Target, dihydropteroate synthase from Enterobacteriaceae: IQGKGIVNSISMKEGVDAFIHHAKLLRRYGAAVVVMAFDEQGQADTRARKIEICRRAYKILTGEVGFPAEDIIFDLNIFAVATGIE

Starting nanobody: QVQLVESGGGLVQTGGSLRLSCAASGRTSDIAVYGWFRQAPGKEREFVSSINEVVDSTFYANSVKGRFTISRDNAKNTVYLQMNSLKAEDTAVYYCAAPILFRVPMLRPEEYDYWGQGTQVTVSS

The predicted pose of the binder on its target:
């Protein structure tokens, strides 16, 4: 993905319809995207929820949206704001 | 901070088998991908195999497909590389690695953030 623009980020926080809409725009632009582990109920607070949210997002992006898999980047951080603490 | 420790390397004859282990410790809840890389003397570090929990899939370099199998023991935070039908060309230091951010697949060493110290595999005739 070297040389492509990277959008940080998109997620299912605002619902699946909005997620798909934004992803289709980014696909048309040729951008890579960071997907955050958020769903309609908020940020994932367990490893299991992180995996499930990312799995759901991956299926939607590569399936319905047709997003190139190599352009999808996952971020599983529980505490993105606190990444500098430890 | 994630620490990775490889074990299981050694000397083996051509056609033999070895099983490498990678024990992960620390903040492993953010890790969904593990990769194995290897480096022979005078060569660049190269991709061997990876396992990705998000897509429930494993990936292999063409040179090892059918001979190597990557697996994970969720209860032990341990990743394995089963190496069968070993060849002289498999002689290398084998490294376990994990990324902070990941995509599918991750074939380049530069994409990985945490690395073990490596374990030597030597295949002799």
């Amino acid at each position: 993905i070297q040389g492509k623009g990277i959008v940080n980020s998109i997620s299912m926080k605002e619902g699946v319809d909005a997620f798909i809409h934004h992803a289709k725009l980014l696909r048309r632009y040729g951008a890579a995207v960071v997907v955050m582990a958020f769903d309609e109920q908020g940020q994932a607070d367990t490893r299991a929820r992180k995996i499930e949210i990312c799995r759901r997002a991956y299926k939607i992006l590569t399936g319905e949206v047709g997003f190139p898999a190599e352009d999808i980047i996952f971020d599983l951080n529980i505490f993105a704001v606190a990444t500098g603490i430890e | 901070q994630v620490q990775l420790v490889e074990s299981g390397g050694g000397l083996v004859q051509t056609g033999g088998s070895l099983r490498l282990s990678c024990a992960a410790s620390g903040r492993t809840s953010d890790i969904a991908v593990y990769g194995w890389f290897r480096q022979a003397p005078g060569k660049e570090r190269e991709f061997v195999s990876s396992i990705n929990e998000v897509v429930d899939s494993t990936f292999y370099a063409n040179s090892v497909k059918g001979r190597f199998t990557i697996s994970r023991d969720n209860a032990k935070n341990t990743v394995y590389l089963q190496m069968n039908s070993l060849k002289a060309e498999d002689t290398a230091v084998y490294y376990c690695a994990a990324p902070i951010l990941f995509r599918v697949p991750m074939l380049r060493p530069e994409e990985y953030d945490y690395w073990g110290q490596g374990t030597q595999v030597t295949v002799s005739s």

The target site comprises a helix bearing Arg47, Lys50, Ile51, Cys54, Arg55 and Tyr58, a strand from Ile72 to Asp75, and a loop containing Leu76, Ile78 and Phe79. The nanobody's CDR1 lies near Arg47 and the loop, CDR2 along the helix, and CDR3 against the strand.

All structures and binding outcomes here are computed, not measured. Numbering is sequential along each chain. Mutations are always in the nanobody, and the residues they contact belong to the target. Each design is built on and compared with the reference, the best design so far.

## Design 1: Asp56Glu + Phe102Ser

In CDR2, Asp56 only grazes the target's Arg55. In CDR3, Phe102 packs against Phe74 and Leu76 and shares a backbone hydrogen bond with Phe74. Predicted binding is improved, and this design becomes the reference. Glu56 forms a salt bridge with Arg55, while Ser102 keeps the backbone bond but loses Leu76. The longer acid's reach plausibly helps, though neither mutation is tested alone.

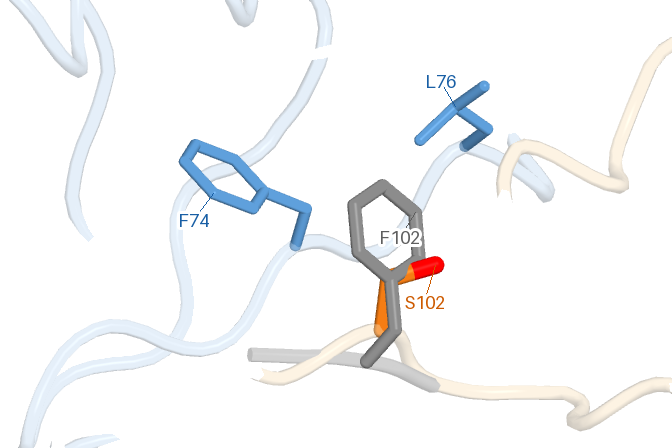
Phe102Ser beside Phe74 and Leu76, with the old side chain gray, the new one orange and target residues blue. Here and below, any dashes link polar atoms that lie close in one sampled model; the text counts only contacts that most of the models share.

## Design 2: Ser29Leu + Ile31Pro + Val54Tyr

CDR1's Ser29 rests against Arg47, which also hydrogen-bonds to the backbone of Ile31. CDR2's Val54 contacts Cys54, Phe74 and Arg55. The modelled interaction gets much weaker. Tyr54 spreads onto Ile51 and Leu76, Leu29 leaves Arg47, and the pose shifts, although Pro31 retains the backbone bond. The tyrosine may be too large to sit between helix and strand.

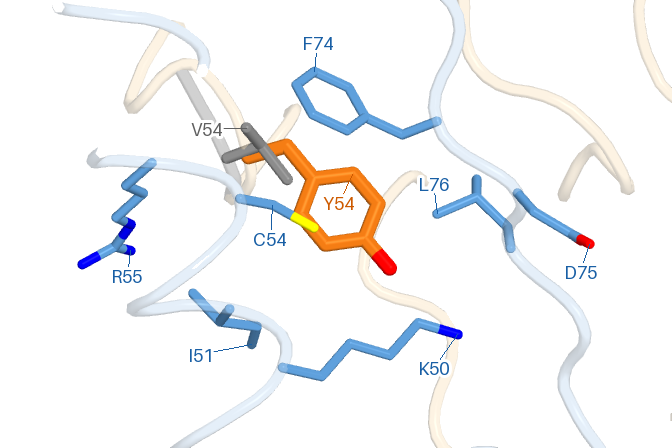
Val54Tyr among target residues Ile51, Cys54, Phe74 and Leu76.

## Design 3: Ala32Leu + Glu53Asn

Ala32 in CDR1 touches Leu76. Glu53 in CDR2 forms a salt bridge with Arg47, lies against Ile51 and makes a backbone hydrogen bond to Arg55. The calculation strongly disfavors this pair. No reliable binding position emerges, so added bulk and lost charge are only suspected causes.

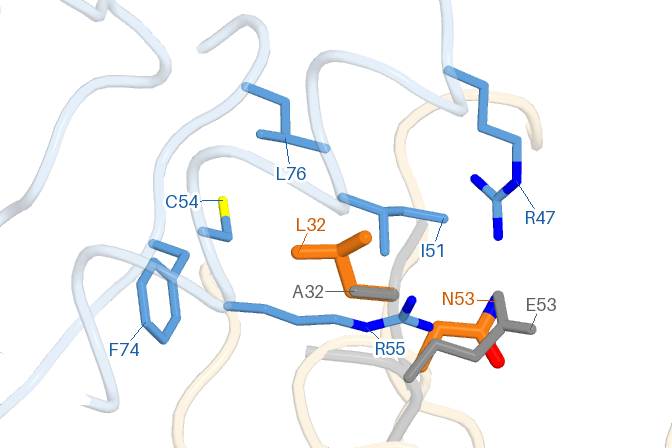
Glu53Asn and Ala32Leu with target residues Arg47, Ile51 and Leu76.

## Design 4: Asp30Ser + Val54Ala

Asp30 in CDR1 pairs with Lys50 and touches Leu76 and Asn77, while Val54 sits against Cys54 and Phe74. Predicted binding is essentially unchanged, so the reference stays. Ser30 hydrogen-bonds to Lys50 and the Leu76 backbone, perhaps compensating for the salt bridge. Ala54 keeps only Phe74, suggesting that a smaller side chain is tolerated there.

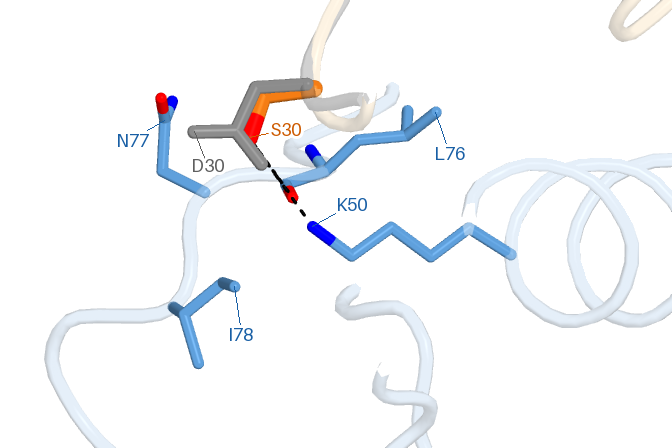
Asp30Ser near the target's Lys50, Leu76 and Asn77.

## Design 5: Ala32Leu + Glu56Pro

Ala32 contacts Leu76, and Glu56 holds its salt bridge with Arg55. This design is inferior by the score. Leu32 reaches Cys54 and Phe74 as well, while Pro56 touches Arg55 without pairing with its charge, a role the nanobody's Glu53 picks up. Crowding at 32 or a stiffened CDR2 could outweigh the extra packing.

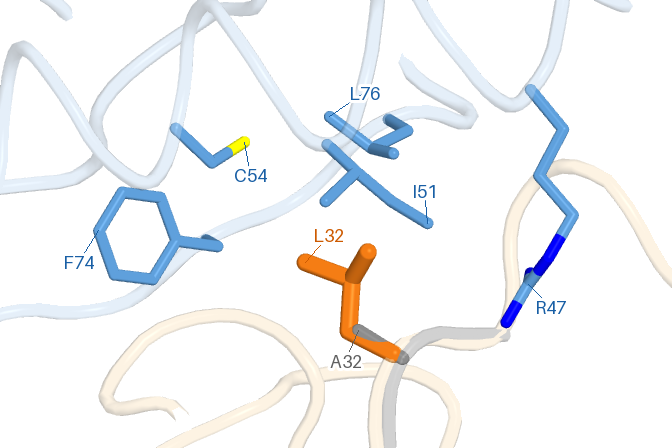
Ala32Leu beside target residues Cys54, Phe74 and Leu76.

## Design 6: Ile31Leu + Glu53Met

Both original residues engage Arg47, Ile31 through its backbone and Glu53 through its charge. Predicted binding is reduced. Leu31 keeps the backbone bond, and Met53 preserves the contacts with Ile51 and Arg55. The missing salt bridge is the likeliest cause, since methionine offers similar length but no charge.

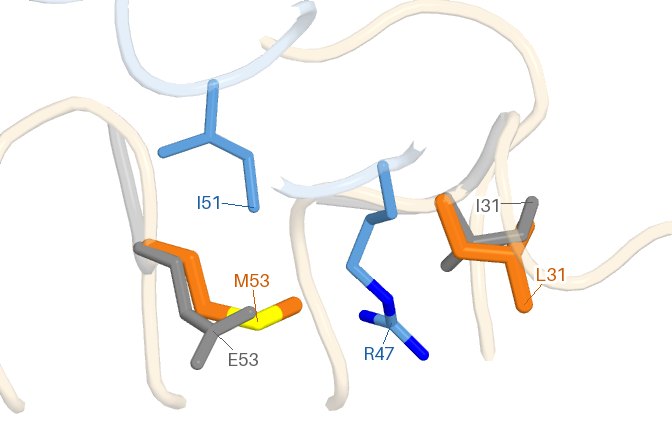
Glu53Met and Ile31Leu near the target's Arg47 and Ile51.

## Design 7: Arg27Lys + Asp30Asn + Leu101Phe

In CDR1, Arg27 leans on Phe79 and Asp30 pairs with Lys50. In CDR3, Leu101 covers Ile73 and Asp75. The modelled interaction is about as strong as before, and the reference is retained. Lys27 has no lasting contact, Asn30 hydrogen-bonds to Lys50 and Asn77, and Phe101 covers the same strand residues. A neutral polar group again seems sufficient at 30.

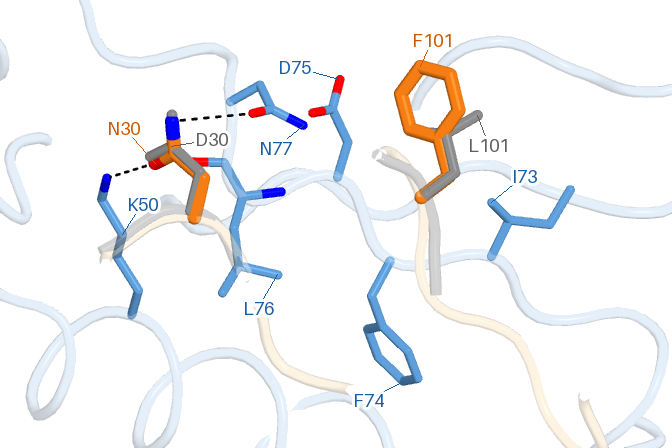
Asp30Asn and Leu101Phe with target residues Lys50, Ile73, Asp75 and Asn77.

## Design 8: Glu53Phe + Ser102Gly

Glu53 contacts Arg47 and Ile51, and Ser102 lies against Phe74. The mutations are predicted to diminish binding sharply. The pose moves, and both positions keep only their backbone bonds. An aromatic ring cannot replace the acid's charge pairing, and glycine may also loosen CDR3.

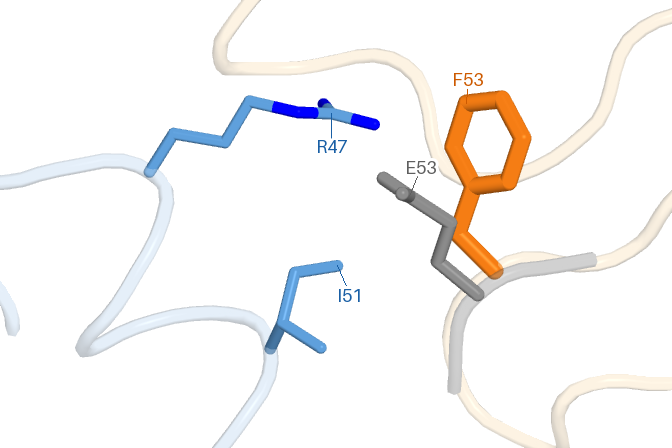
Glu53Phe beside the target's Arg47 and Ile51.

## Design 9: Ile31Ser + Glu53Asp

Ile31 meets Arg47 through its backbone alone, whereas Glu53 supplies the salt bridge. The calculation favors this design, making it the new reference. Ser31 and Asp53 preserve their predecessors' contacts. Nearby, the nanobody's Arg27 gains Ile78, while its Asp30 leaves Leu76 and Asn77. Shedding an unused hydrophobic side chain may let CDR1 settle differently, but the contacts do not clearly explain the gain.

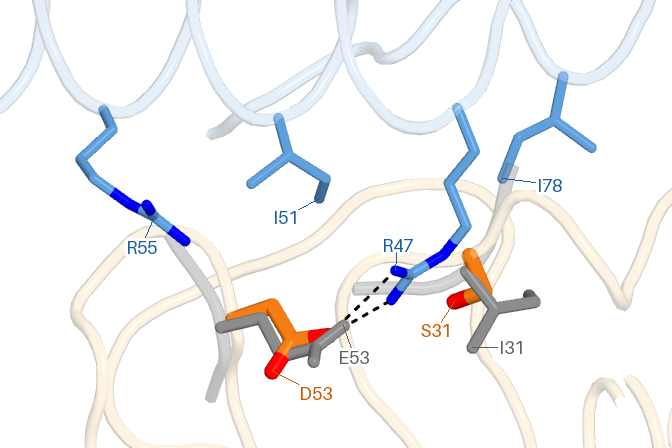
Glu53Asp and Ile31Ser with target residues Arg47, Ile51, Arg55 and Ile78.

## Design 10: Asp53Glu + Ser102Phe + Pro105Arg

Asp53 pairs with Arg47, Ser102 now makes only its backbone bond to Phe74, and CDR3's Pro105 has no persistent contact. The modelled interaction gets stronger, and these mutations are carried forward. Glu53 keeps the salt bridge, and Phe102 again packs against Phe74 and Leu76. Arg105 has no lasting partner, but the nanobody's Arg103 gains a bond to the Glu70 backbone and its Val104 reaches Tyr58. Restored packing or removal of the proline could help. The result also cautions against crediting Ser102 for design 1.

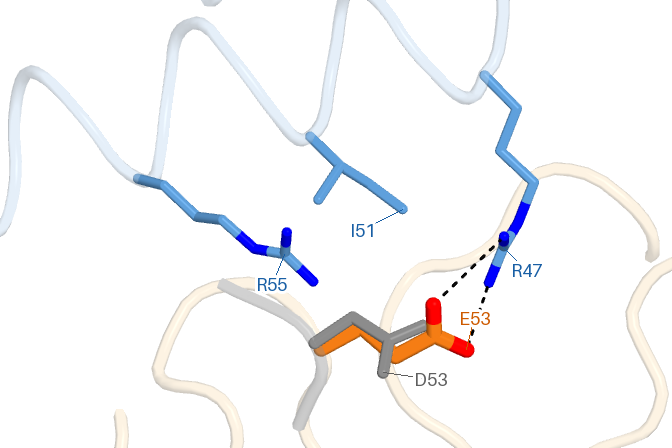
Asp53Glu near the target's Arg47, Ile51 and Arg55.

## Design 11: Ser29Arg + Ala32Arg

In the new reference, Ser29 makes a backbone hydrogen bond to Arg47, and Ala32 rests against Ile51. Predicted binding drops steeply. Arg29 scarcely reaches Arg47, while Arg32 presses close to it, and the nanobody's Ser31 loses its bond to that residue. Like-charge repulsion and crowding probably both contribute.

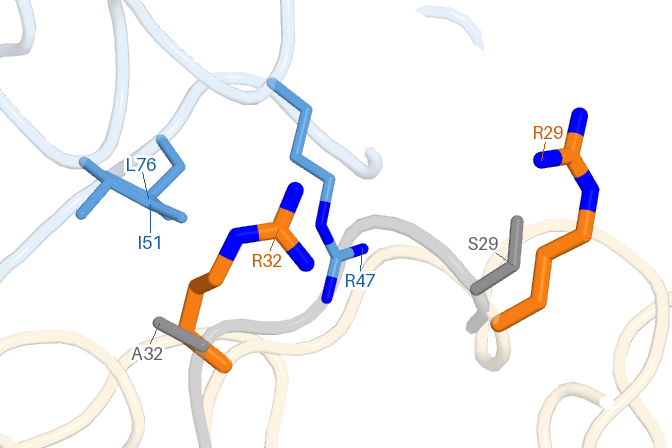
Ala32Arg and Ser29Arg with target residues Arg47, Ile51 and Leu76.

## Design 12: Val54Ile + Val55Met

These CDR2 valines sit along the helix, Val54 against Cys54 and Phe74, and Val55 against Tyr58. The design is far inferior by the score. Ile54 adds Arg55 and Met55 adds Phe74, but CDR3 loses its contact with Tyr58, and both CDR1 and CDR3 lose Phe79. Even modest added bulk here may push the other loops away.

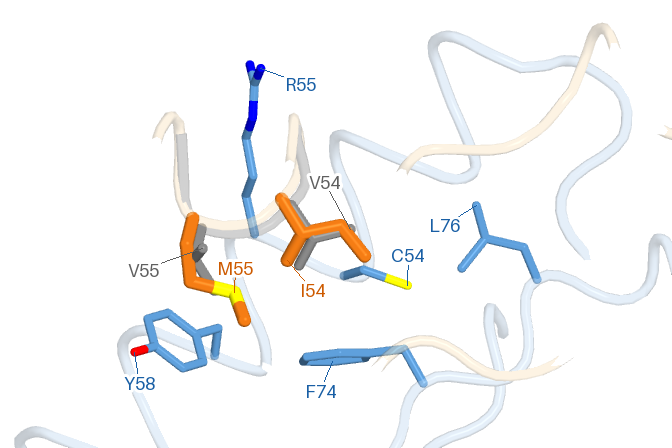
Val54Ile and Val55Met beside target residues Cys54, Arg55, Tyr58 and Phe74.

## Design 13: Ala32Phe + Glu56Asn + Tyr114Arg

Ala32 touches Ile51, Glu56 pairs with Arg55, and CDR3's Tyr114 lies against Phe79. This combination is heavily disfavored by the calculation. Phe32 pushes among Arg47, Lys50, Ile51 and Leu76, and the pose changes. Asn56 offers Arg55 only a hydrogen bond, and Arg114 loses Phe79. Bulk at 32 is again a suspect, though all three mutations could contribute.

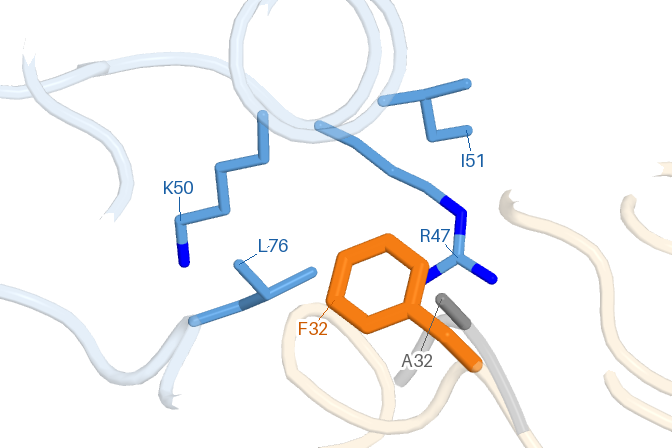
Ala32Phe among the target's Arg47, Lys50, Ile51 and Leu76.

## Design 14: Asp30Glu + Tyr114Phe

Asp30 now touches Ile78, and Tyr114 contacts Phe79. Predicted binding holds about level, leaving the reference in place. Glu30 adds a salt bridge with Lys50, while Phe114 has no stable contact. The effects may cancel, or both may be small, which would fit the earlier tolerance at 30.

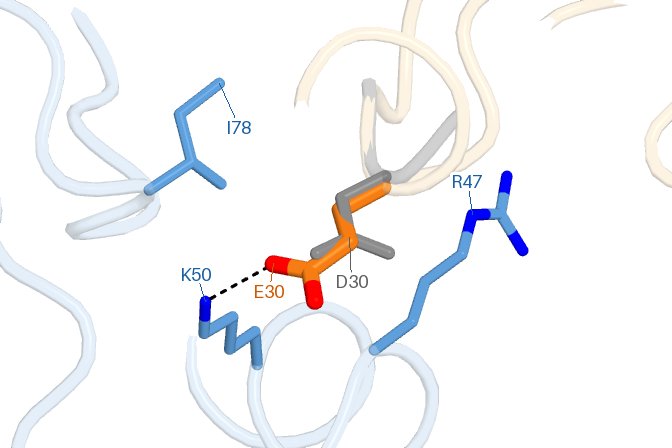
Asp30Glu near target residues Arg47, Lys50 and Ile78.

## Design 15: Ser29Glu + Leu101Pro

Ser29 bonds to Arg47 through the backbone, and Leu101 packs against Ile73 and Asp75. The modelled interaction gets weaker. Glu29 touches Arg47 without forming a salt bridge, and Pro101 only brushes the strand. Proline probably gives up the coverage that both leucine and phenylalanine provide.

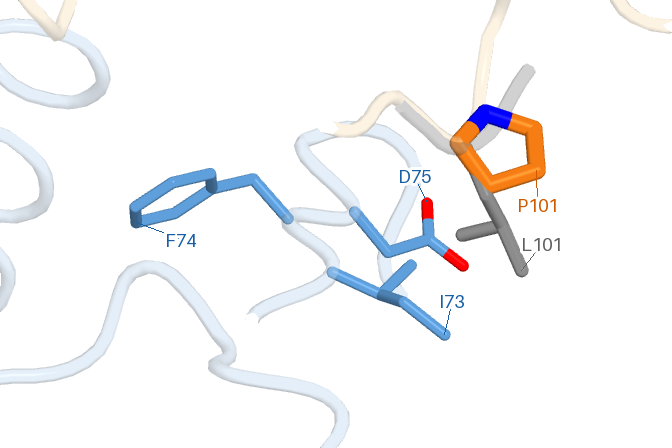
Leu101Pro against the target's Ile73, Phe74 and Asp75.

## Design 16: Arg103Ser + Val104Ile + Arg105Asn

In CDR3, Arg103 bonds to the Glu70 backbone and lies against Ile73, Val104 contacts Tyr58 and Ala69, and Arg105 has no regular partner. The changes are predicted to diminish binding. Ser103 merely grazes Ile72, Ile104 keeps the valine's contacts, and Asn105 remains unengaged. Losing the long side chain at 103 is the most visible explanation.

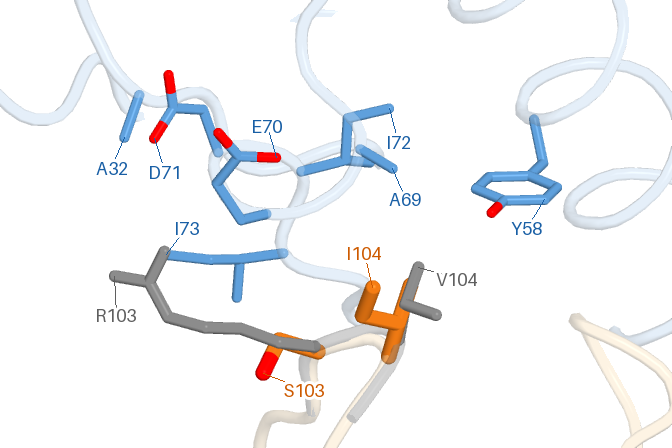
Val104Ile and Arg103Ser with target residues Tyr58, Ala69, Glu70, Ile72 and Ile73.

## The best design and what the target favors

Design 10 is the best overall: QVQLVESGGGLVQTGGSLRLSCAASGRTSDSAVYGWFRQAPGKEREFVSSINEVVESTFYANSVKGRFTISRDNAKNTVYLQMNSLKAEDTAVYYCAAPILFRVRMLRPEEYDYWGQGTQVTVSS

It differs from the start by Ile31Ser + Asp56Glu + Pro105Arg. Its predicted binding is much improved, and its interface is modelled with confidence.

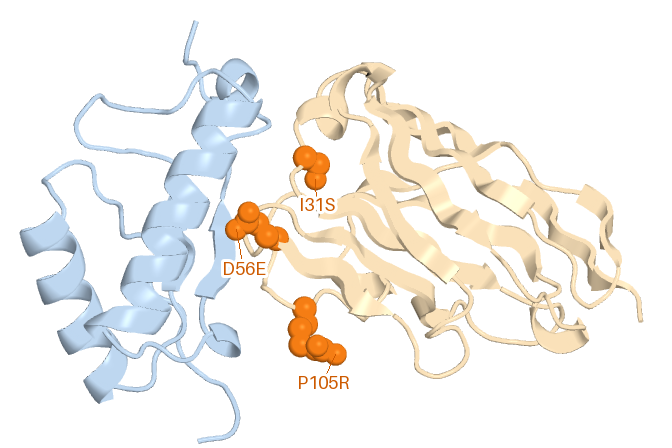
The final complex, with the target pale blue, the nanobody pale orange and side chains that differ from the start as orange spheres.

The predictions favor acids facing the target's two helix arginines: Glu or Asp at nanobody position 53 for Arg47, and Glu at 56 for Arg55. Arg47 also bonds to the CDR1 backbone at 29 and 31, both serines in the best design. Between those contacts, position 30 accepts several polar side chains.

Along the target strand, the favored arrangement has Leu or Phe at 101 over Ile73 and Asp75, and a backbone bond from 102 to Phe74, with Phe102 adding packing in the best design. Arg103 reaches the Glu70 backbone, and valines at 55 and 104 cover Tyr58.

The calculations argue for keeping Ala32 and a small residue at 54, and against removing the acid at 53, adding positive charge beside Arg47, or placing proline at 56 or 101. Extra contacts from larger side chains often accompany weaker predicted binding. Because every design combines mutations, each single-position preference remains an inference.